How do you get an antibody to grip a mostly helical surface where acidic, basic and nonpolar side chains sit close together? That is the problem posed by this site on a DUF7674 domain-containing protein from Paenibacillaceae: the loops have to cover greasy patches while accommodating the charges beside them.

The target sequence is: MDYEELINYLLIQFPSLKEEYLENEHMHGLPHCVYETILVPEIEVWCKTKNDNNLVKLSDFLEELLLSDDSKIKEVVNVSVLEPIVLGSKDIIPYLSRHLHEVSQQELDYWQKRYSINDN

The starting Fv is: VH: EVKLVESGEGLVKPGGSLKLSCAASGFTFGSYFMSWVRQTPEKRLDWVAYISTGGSRTYYADTVKGRFTISRDNARNTLYLQMSSLKSEDTAMYYCTRENIIGEKRYFDVWGTGTTVTVSS VL: DIVMTQSQKFMSTSVGDRVSVTCKASQNIEDDLAWYQQKSGQSPKVVIYSASTRYSGVPDRFTGSGSGTDFTLTISNVQSEDLAEYFCHQGFIIPSTFGGGTKLEIK

All structures and changes in binding described here come from computation, and none has been checked by experiment. Antibody residues carry a VH or VL label and are numbered sequentially along each chain, while unlabelled residues belong to the target. Each mutant is compared with the parent sequence, meaning the best design up to that point.

The first mutant combines VH Arg106→Ser with VL Phe92→Tyr, and it is a far poorer predicted binder. In the parent, VH Arg106 in CDR-H3 forms a salt bridge with target Glu83, while VL Phe92 in CDR-L3 lies against target Arg114 and hydrogen-bonds to it through the backbone. The mutant cannot be placed reliably on the target. Losing the charge pair is a plausible cause, but this result cannot separate the two mutations. Neither is kept.

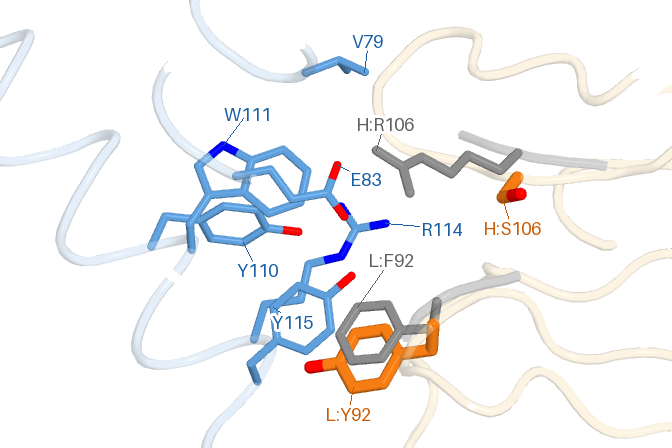
VH Arg106→Ser and VL Phe92→Tyr laid onto the parent's pose, with old side chains gray, new ones orange and target residues, including Glu83 and Arg114, blue. Here and below, any dashes link polar atoms that lie close in one sampled model; some don't hold up in repeat predictions, and the text doesn't count them.

VL Asn28→Arg leaves predicted affinity about the same. Neither side chain at this CDR-L1 position makes a lasting contact with the target, so the added charge seems to have no partner. The parent sequence stays.

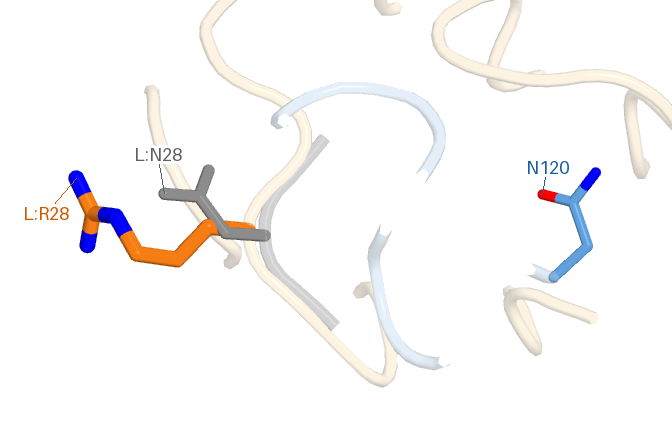
VL Asn28→Arg, shown with target Asn120.

With VH Glu104→Thr, predicted affinity increases. The glutamate in CDR-H3 rests against Trp111 and makes a backbone hydrogen bond to Arg114. Threonine keeps both, adds another hydrogen bond to Arg114 and also nestles against Asn78 and Tyr110. Nearby, VH Ile101 gains contact with Glu75, although VH Arg106 comes close to the similarly charged Arg114. A short, branched side chain with a hydroxyl probably suits this partly aromatic spot better than a carboxylate that is costly to strip of water. The mutation is carried forward.

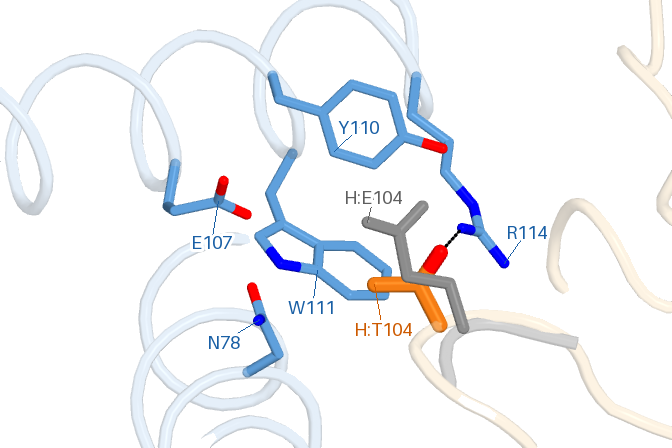
VH Glu104→Thr among target Asn78, Tyr110, Trp111 and Arg114.

Pairing VH Ser52→Asn with VL Asp32→Arg is predicted to impair binding. The asparagine preserves serine's hydrogen bond to Glu36, but its CDR-H2 neighbours shift: VH Ser56 trades Glu36 for Thr37, and VH Thr53 loses its packing against Cys33. In CDR-L1, VL Asp32 has a salt bridge with Arg114, whereas its replacement hydrogen-bonds to Tyr110 and puts positive charge beside Arg114. That reversal is a natural suspect, though the CDR-H2 shifts may contribute. Both mutations are dropped.

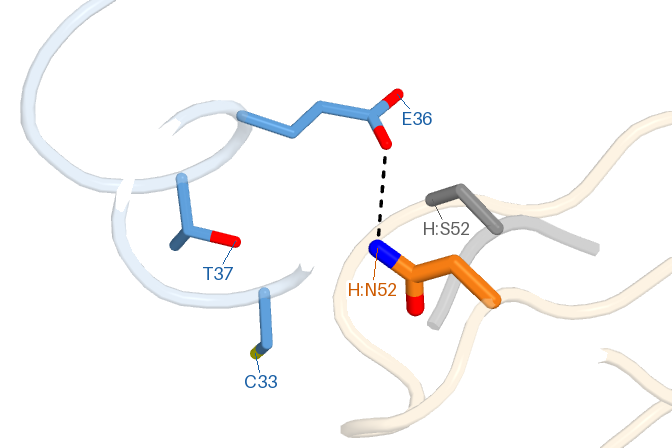
VH Ser52→Asn beside target Cys33, Glu36 and Thr37.

The mutant carrying VH Arg57→His and VL Asp32→Trp is a much poorer predicted binder. In the parent, VH Arg57 in CDR-H2 pairs with Glu44 and leans on Pro84, and VL Asp32 pairs with Arg114. No trustworthy bound arrangement emerges for the mutant. Neither a mostly neutral histidine nor a tryptophan would be expected to preserve those salt bridges, and the parent is retained.

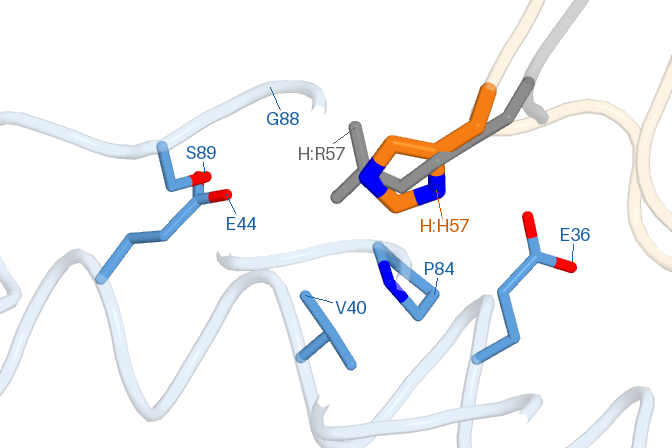
VH Arg57→His, with target residues including Glu36, Glu44 and Pro84.

VL Gly91→Leu makes no appreciable difference to predicted binding. The glycine in CDR-L3 only grazes Arg114, while the leucine hydrogen-bonds to it through the backbone. Meanwhile, VH Thr104 loses a hydrogen bond to that same arginine and VH Thr53 loses packing against Cys33. The gain and losses may simply cancel, and glycine stays.

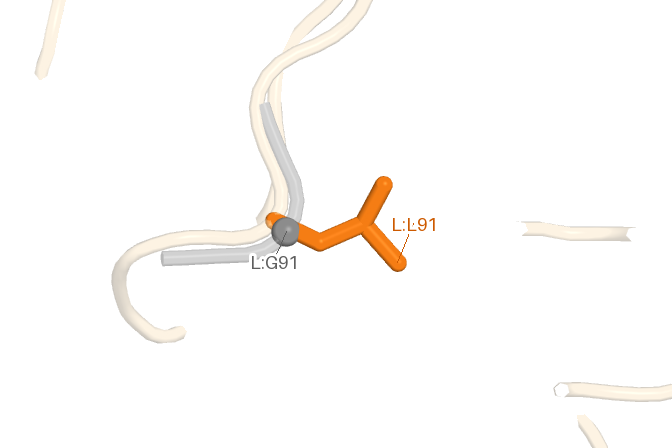
VL Gly91→Leu, with no target residue near enough to be drawn.

When VH Tyr59→Glu comes together with VL Phe92→Met, predicted affinity decreases sharply. The parent's two rings lie against Leu87 and Arg114 respectively, and the mutant's position is too uncertain to read new contacts from. A carboxylate would be a poor partner for a leucine, but either mutation could be responsible. Both are discarded.

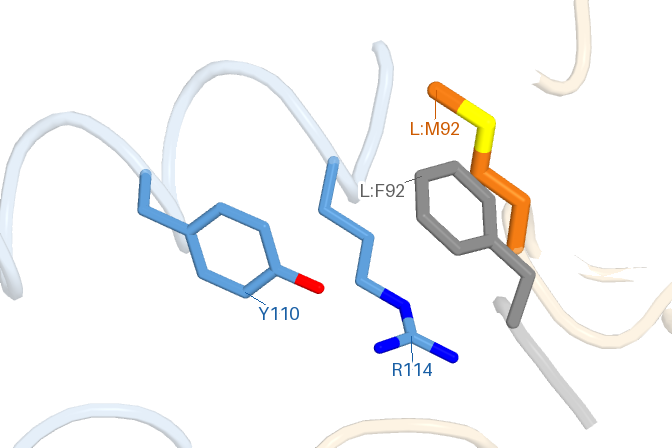
VL Phe92→Met next to target Tyr110 and Arg114.

VH Ser31→Ala gives a better predicted binder. This CDR-H1 position lies at the edge of the interface, where serine brushes Leu30 and His32 and alanine brushes only Leu30. Shedding a hydroxyl next to a leucine could be favourable, but the contacts do not really explain the gain. Alanine joins the parent sequence.

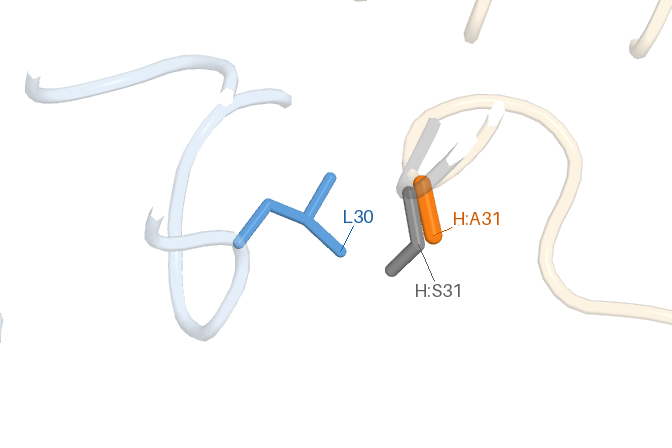
VH Ser31→Ala near target Leu30.

VH Tyr59→Glu by itself is predicted to impair binding severely. The CDR-H2 tyrosine covers Leu87, whereas glutamate finds no stable partner. Neighbouring VH Arg57 also loses its packing against Glu36 and its salt bridge with Glu44. This mutation could therefore account for the earlier double mutant's decline, though that does not clear the methionine. Tyrosine remains.

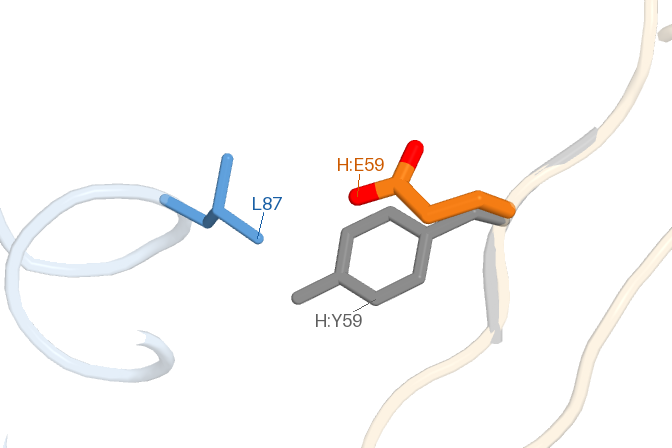
VH Tyr59→Glu, shown with target Leu87.

Combining VH Arg57→Lys with VL Phe92→Trp produces a far poorer predicted binder. Lysine keeps the contacts with Glu44 and Pro84 but lacks the salt bridge and packing that arginine makes with Glu36 in this parent, although the VH Gly54 backbone picks up a hydrogen bond there. Tryptophan holds on to Arg114 and extends onto Tyr110, while VL Glu30 loses its hydrogen bond and packing with that tyrosine. Lysine may be unable to span acids as a guanidinium group can, or the larger ring may displace a useful neighbour. Neither is adopted.

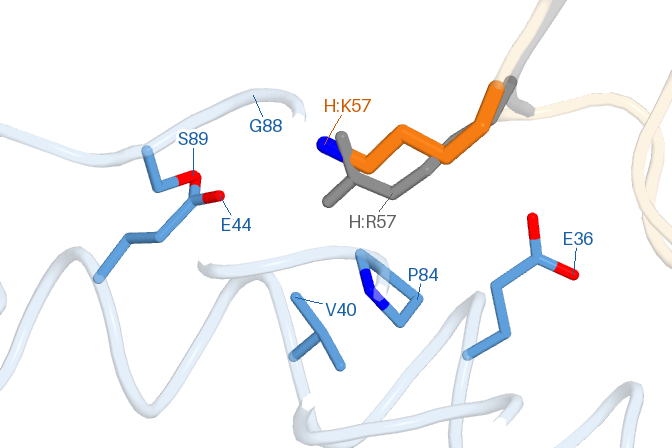
VH Arg57→Lys, with target residues including Glu36, Glu44 and Pro84.

VH Thr53→Phe together with VL Ile93→Val is predicted to improve binding. The threonine touches His32 and Cys33 and hydrogen-bonds to the Cys33 backbone. Phenylalanine gives up that bond, but spreads across His32, Cys33 and Val79, with its own backbone bonding to Glu36. In CDR-L3, valine keeps isoleucine's contacts with Arg114 and Tyr115 and adds Asn118. In exchange, VH Phe33 leaves Val79, and VH Arg57 loses its Glu44 salt bridge and its packing against Glu36. Broader nonpolar coverage may outweigh those losses, but the credit belongs to the pair, and both are carried forward.

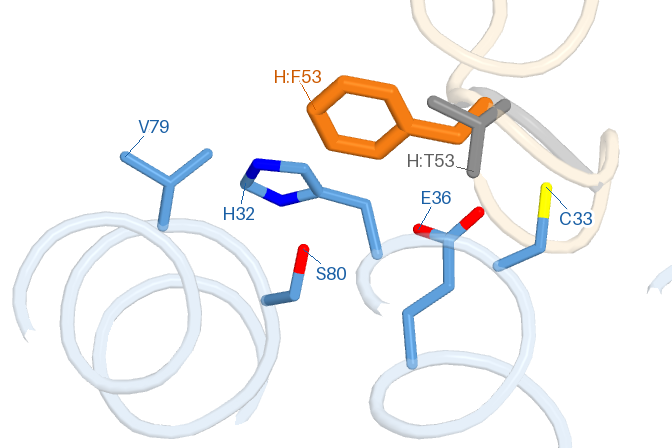
VH Thr53→Phe among target His32, Cys33, Glu36 and Val79.

With VL Asp32→Tyr, predicted affinity decreases. Tyrosine both hydrogen-bonds to Arg114 and lies against it, but the salt bridge is gone, and VL Val93 loses touch with Asn118. Neutral contacts apparently do not replace the negative charge, which fits the earlier mutants containing arginine or tryptophan here. Aspartate stays.

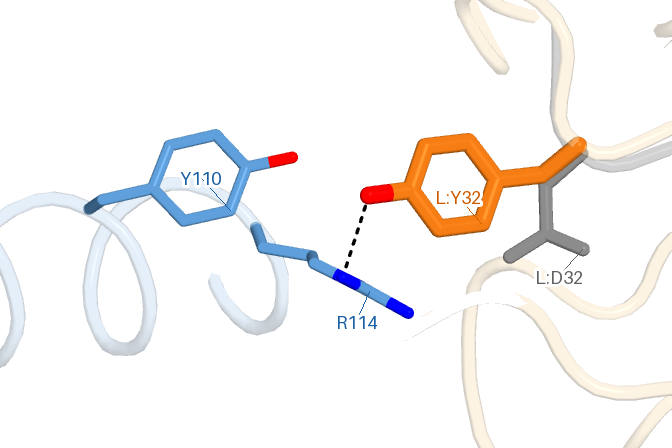
VL Asp32→Tyr beside target Tyr110 and Arg114.

The VH Tyr59→Leu mutant is a much poorer predicted binder. Leucine fails to maintain the tyrosine's contact with Leu87. Hydrophobicity alone thus seems insufficient, and the reach or flat face of the ring is probably what counts. The parent is unchanged.

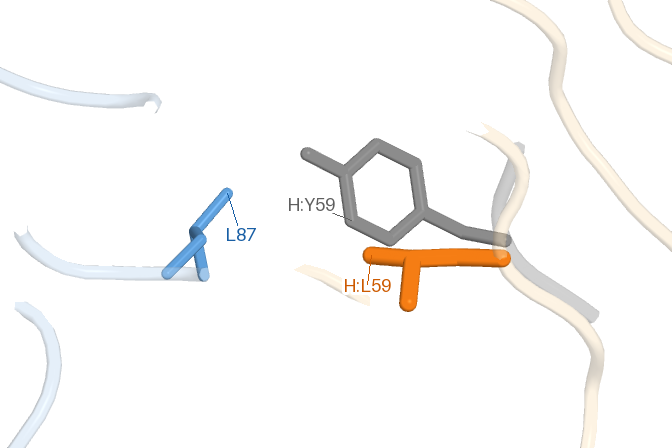
VH Tyr59→Leu, shown with target Leu87.

VH Arg57→His plus VH Tyr59→His is predicted to impair binding. In the current parent, VH Arg57 forms salt bridges with Glu36 and Glu83, hydrogen-bonds to the Val79 backbone and rests on Pro84. Histidine keeps only the Pro84 contact, and VH His59 merely skims Leu87. New packing by VH Phe33 against Val79, and by VL Ile94 against Leu87 and Tyr115, evidently does not compensate. Both mutations are set aside.

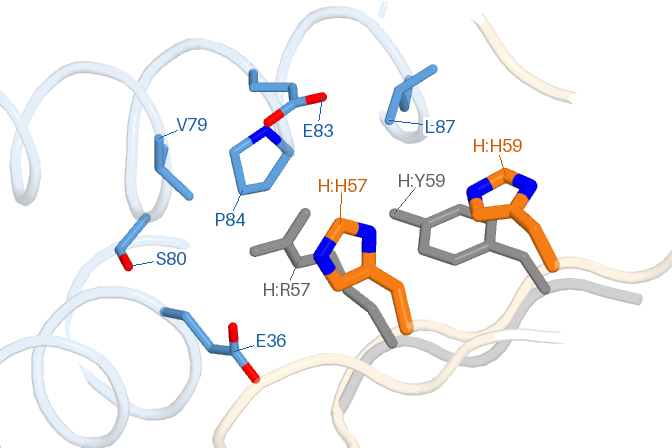
VH Arg57→His and VH Tyr59→His, with target residues including Glu36, Glu83, Pro84 and Leu87.

VL Phe92→Tyr alone leaves predicted affinity essentially unchanged. Either residue lies against Arg114 and makes the same backbone hydrogen bond, and phenylalanine is retained. This points to VH Arg106→Ser as the damaging part of the first mutant, with the caveat that the parent has changed since then.

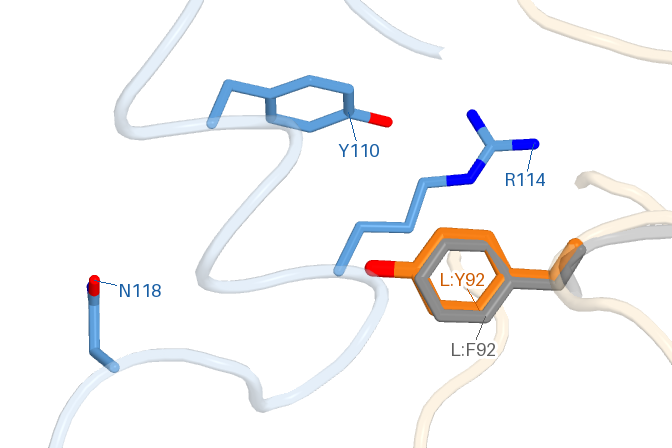
VL Phe92→Tyr near target Tyr110, Arg114 and Asn118.

VH Phe53→Thr with VH Tyr59→Leu gives a poorer predicted binder. Threonine regains its bond to the Cys33 backbone but loses phenylalanine's packing, VH Phe33 returns to Val79, and the leucine scarcely reaches Leu87. The decline is milder than with VH Tyr59→Leu alone, so it does not show that VH Phe53 drove the earlier gain. Neither mutation is kept.

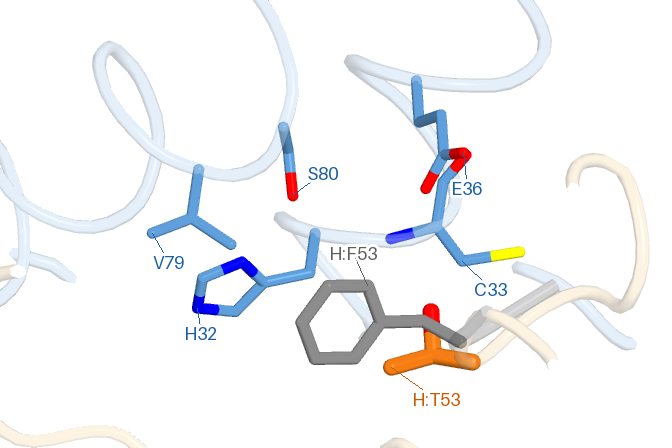
VH Phe53→Thr among target His32, Cys33, Glu36 and Val79.

The best design overall carries VH Ser31→Ala, VH Thr53→Phe, VH Glu104→Thr and VL Ile93→Val. It is a far better predicted binder than the starting Fv, and its interface is modelled with confidence.

Its sequence is: VH: EVKLVESGEGLVKPGGSLKLSCAASGFTFGAYFMSWVRQTPEKRLDWVAYISFGGSRTYYADTVKGRFTISRDNARNTLYLQMSSLKSEDTAMYYCTRENIIGTKRYFDVWGTGTTVTVSS VL: DIVMTQSQKFMSTSVGDRVSVTCKASQNIEDDLAWYQQKSGQSPKVVIYSASTRYSGVPDRFTGSGSGTDFTLTISNVQSEDLAEYFCHQGFVIPSTFGGGTKLEIK

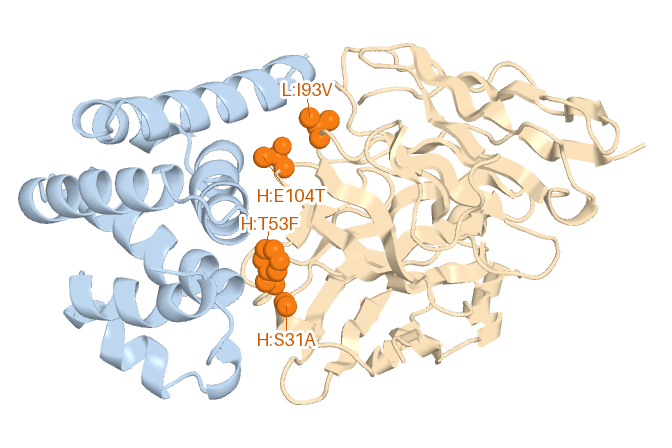
The whole final complex, with the target pale blue, the binder pale orange and side chains that differ from the start as orange spheres.

For this target, the predictions favour matched charges alongside close packing. That means VH Arg57 facing Glu36 and Glu83, probably VH Arg106 facing Glu83, and VL Asp32 facing Arg114. They favour tyrosine at VH 59 over Leu87, a compact threonine at VH 104 beside Trp111 and Arg114, and alanine at VH 31. VH Phe53 and VL Val93 are supported as a pair, and VL 92 accepts phenylalanine or tyrosine.

The clearest things to avoid are an acidic or aliphatic replacement for VH Tyr59 and loss of the negative charge at VL 32. Replacing VH Arg57, even with lysine, also looks risky, although it is only ever changed alongside another position. The larger side chains tried at VL 28 and VL 91 bring no predicted benefit.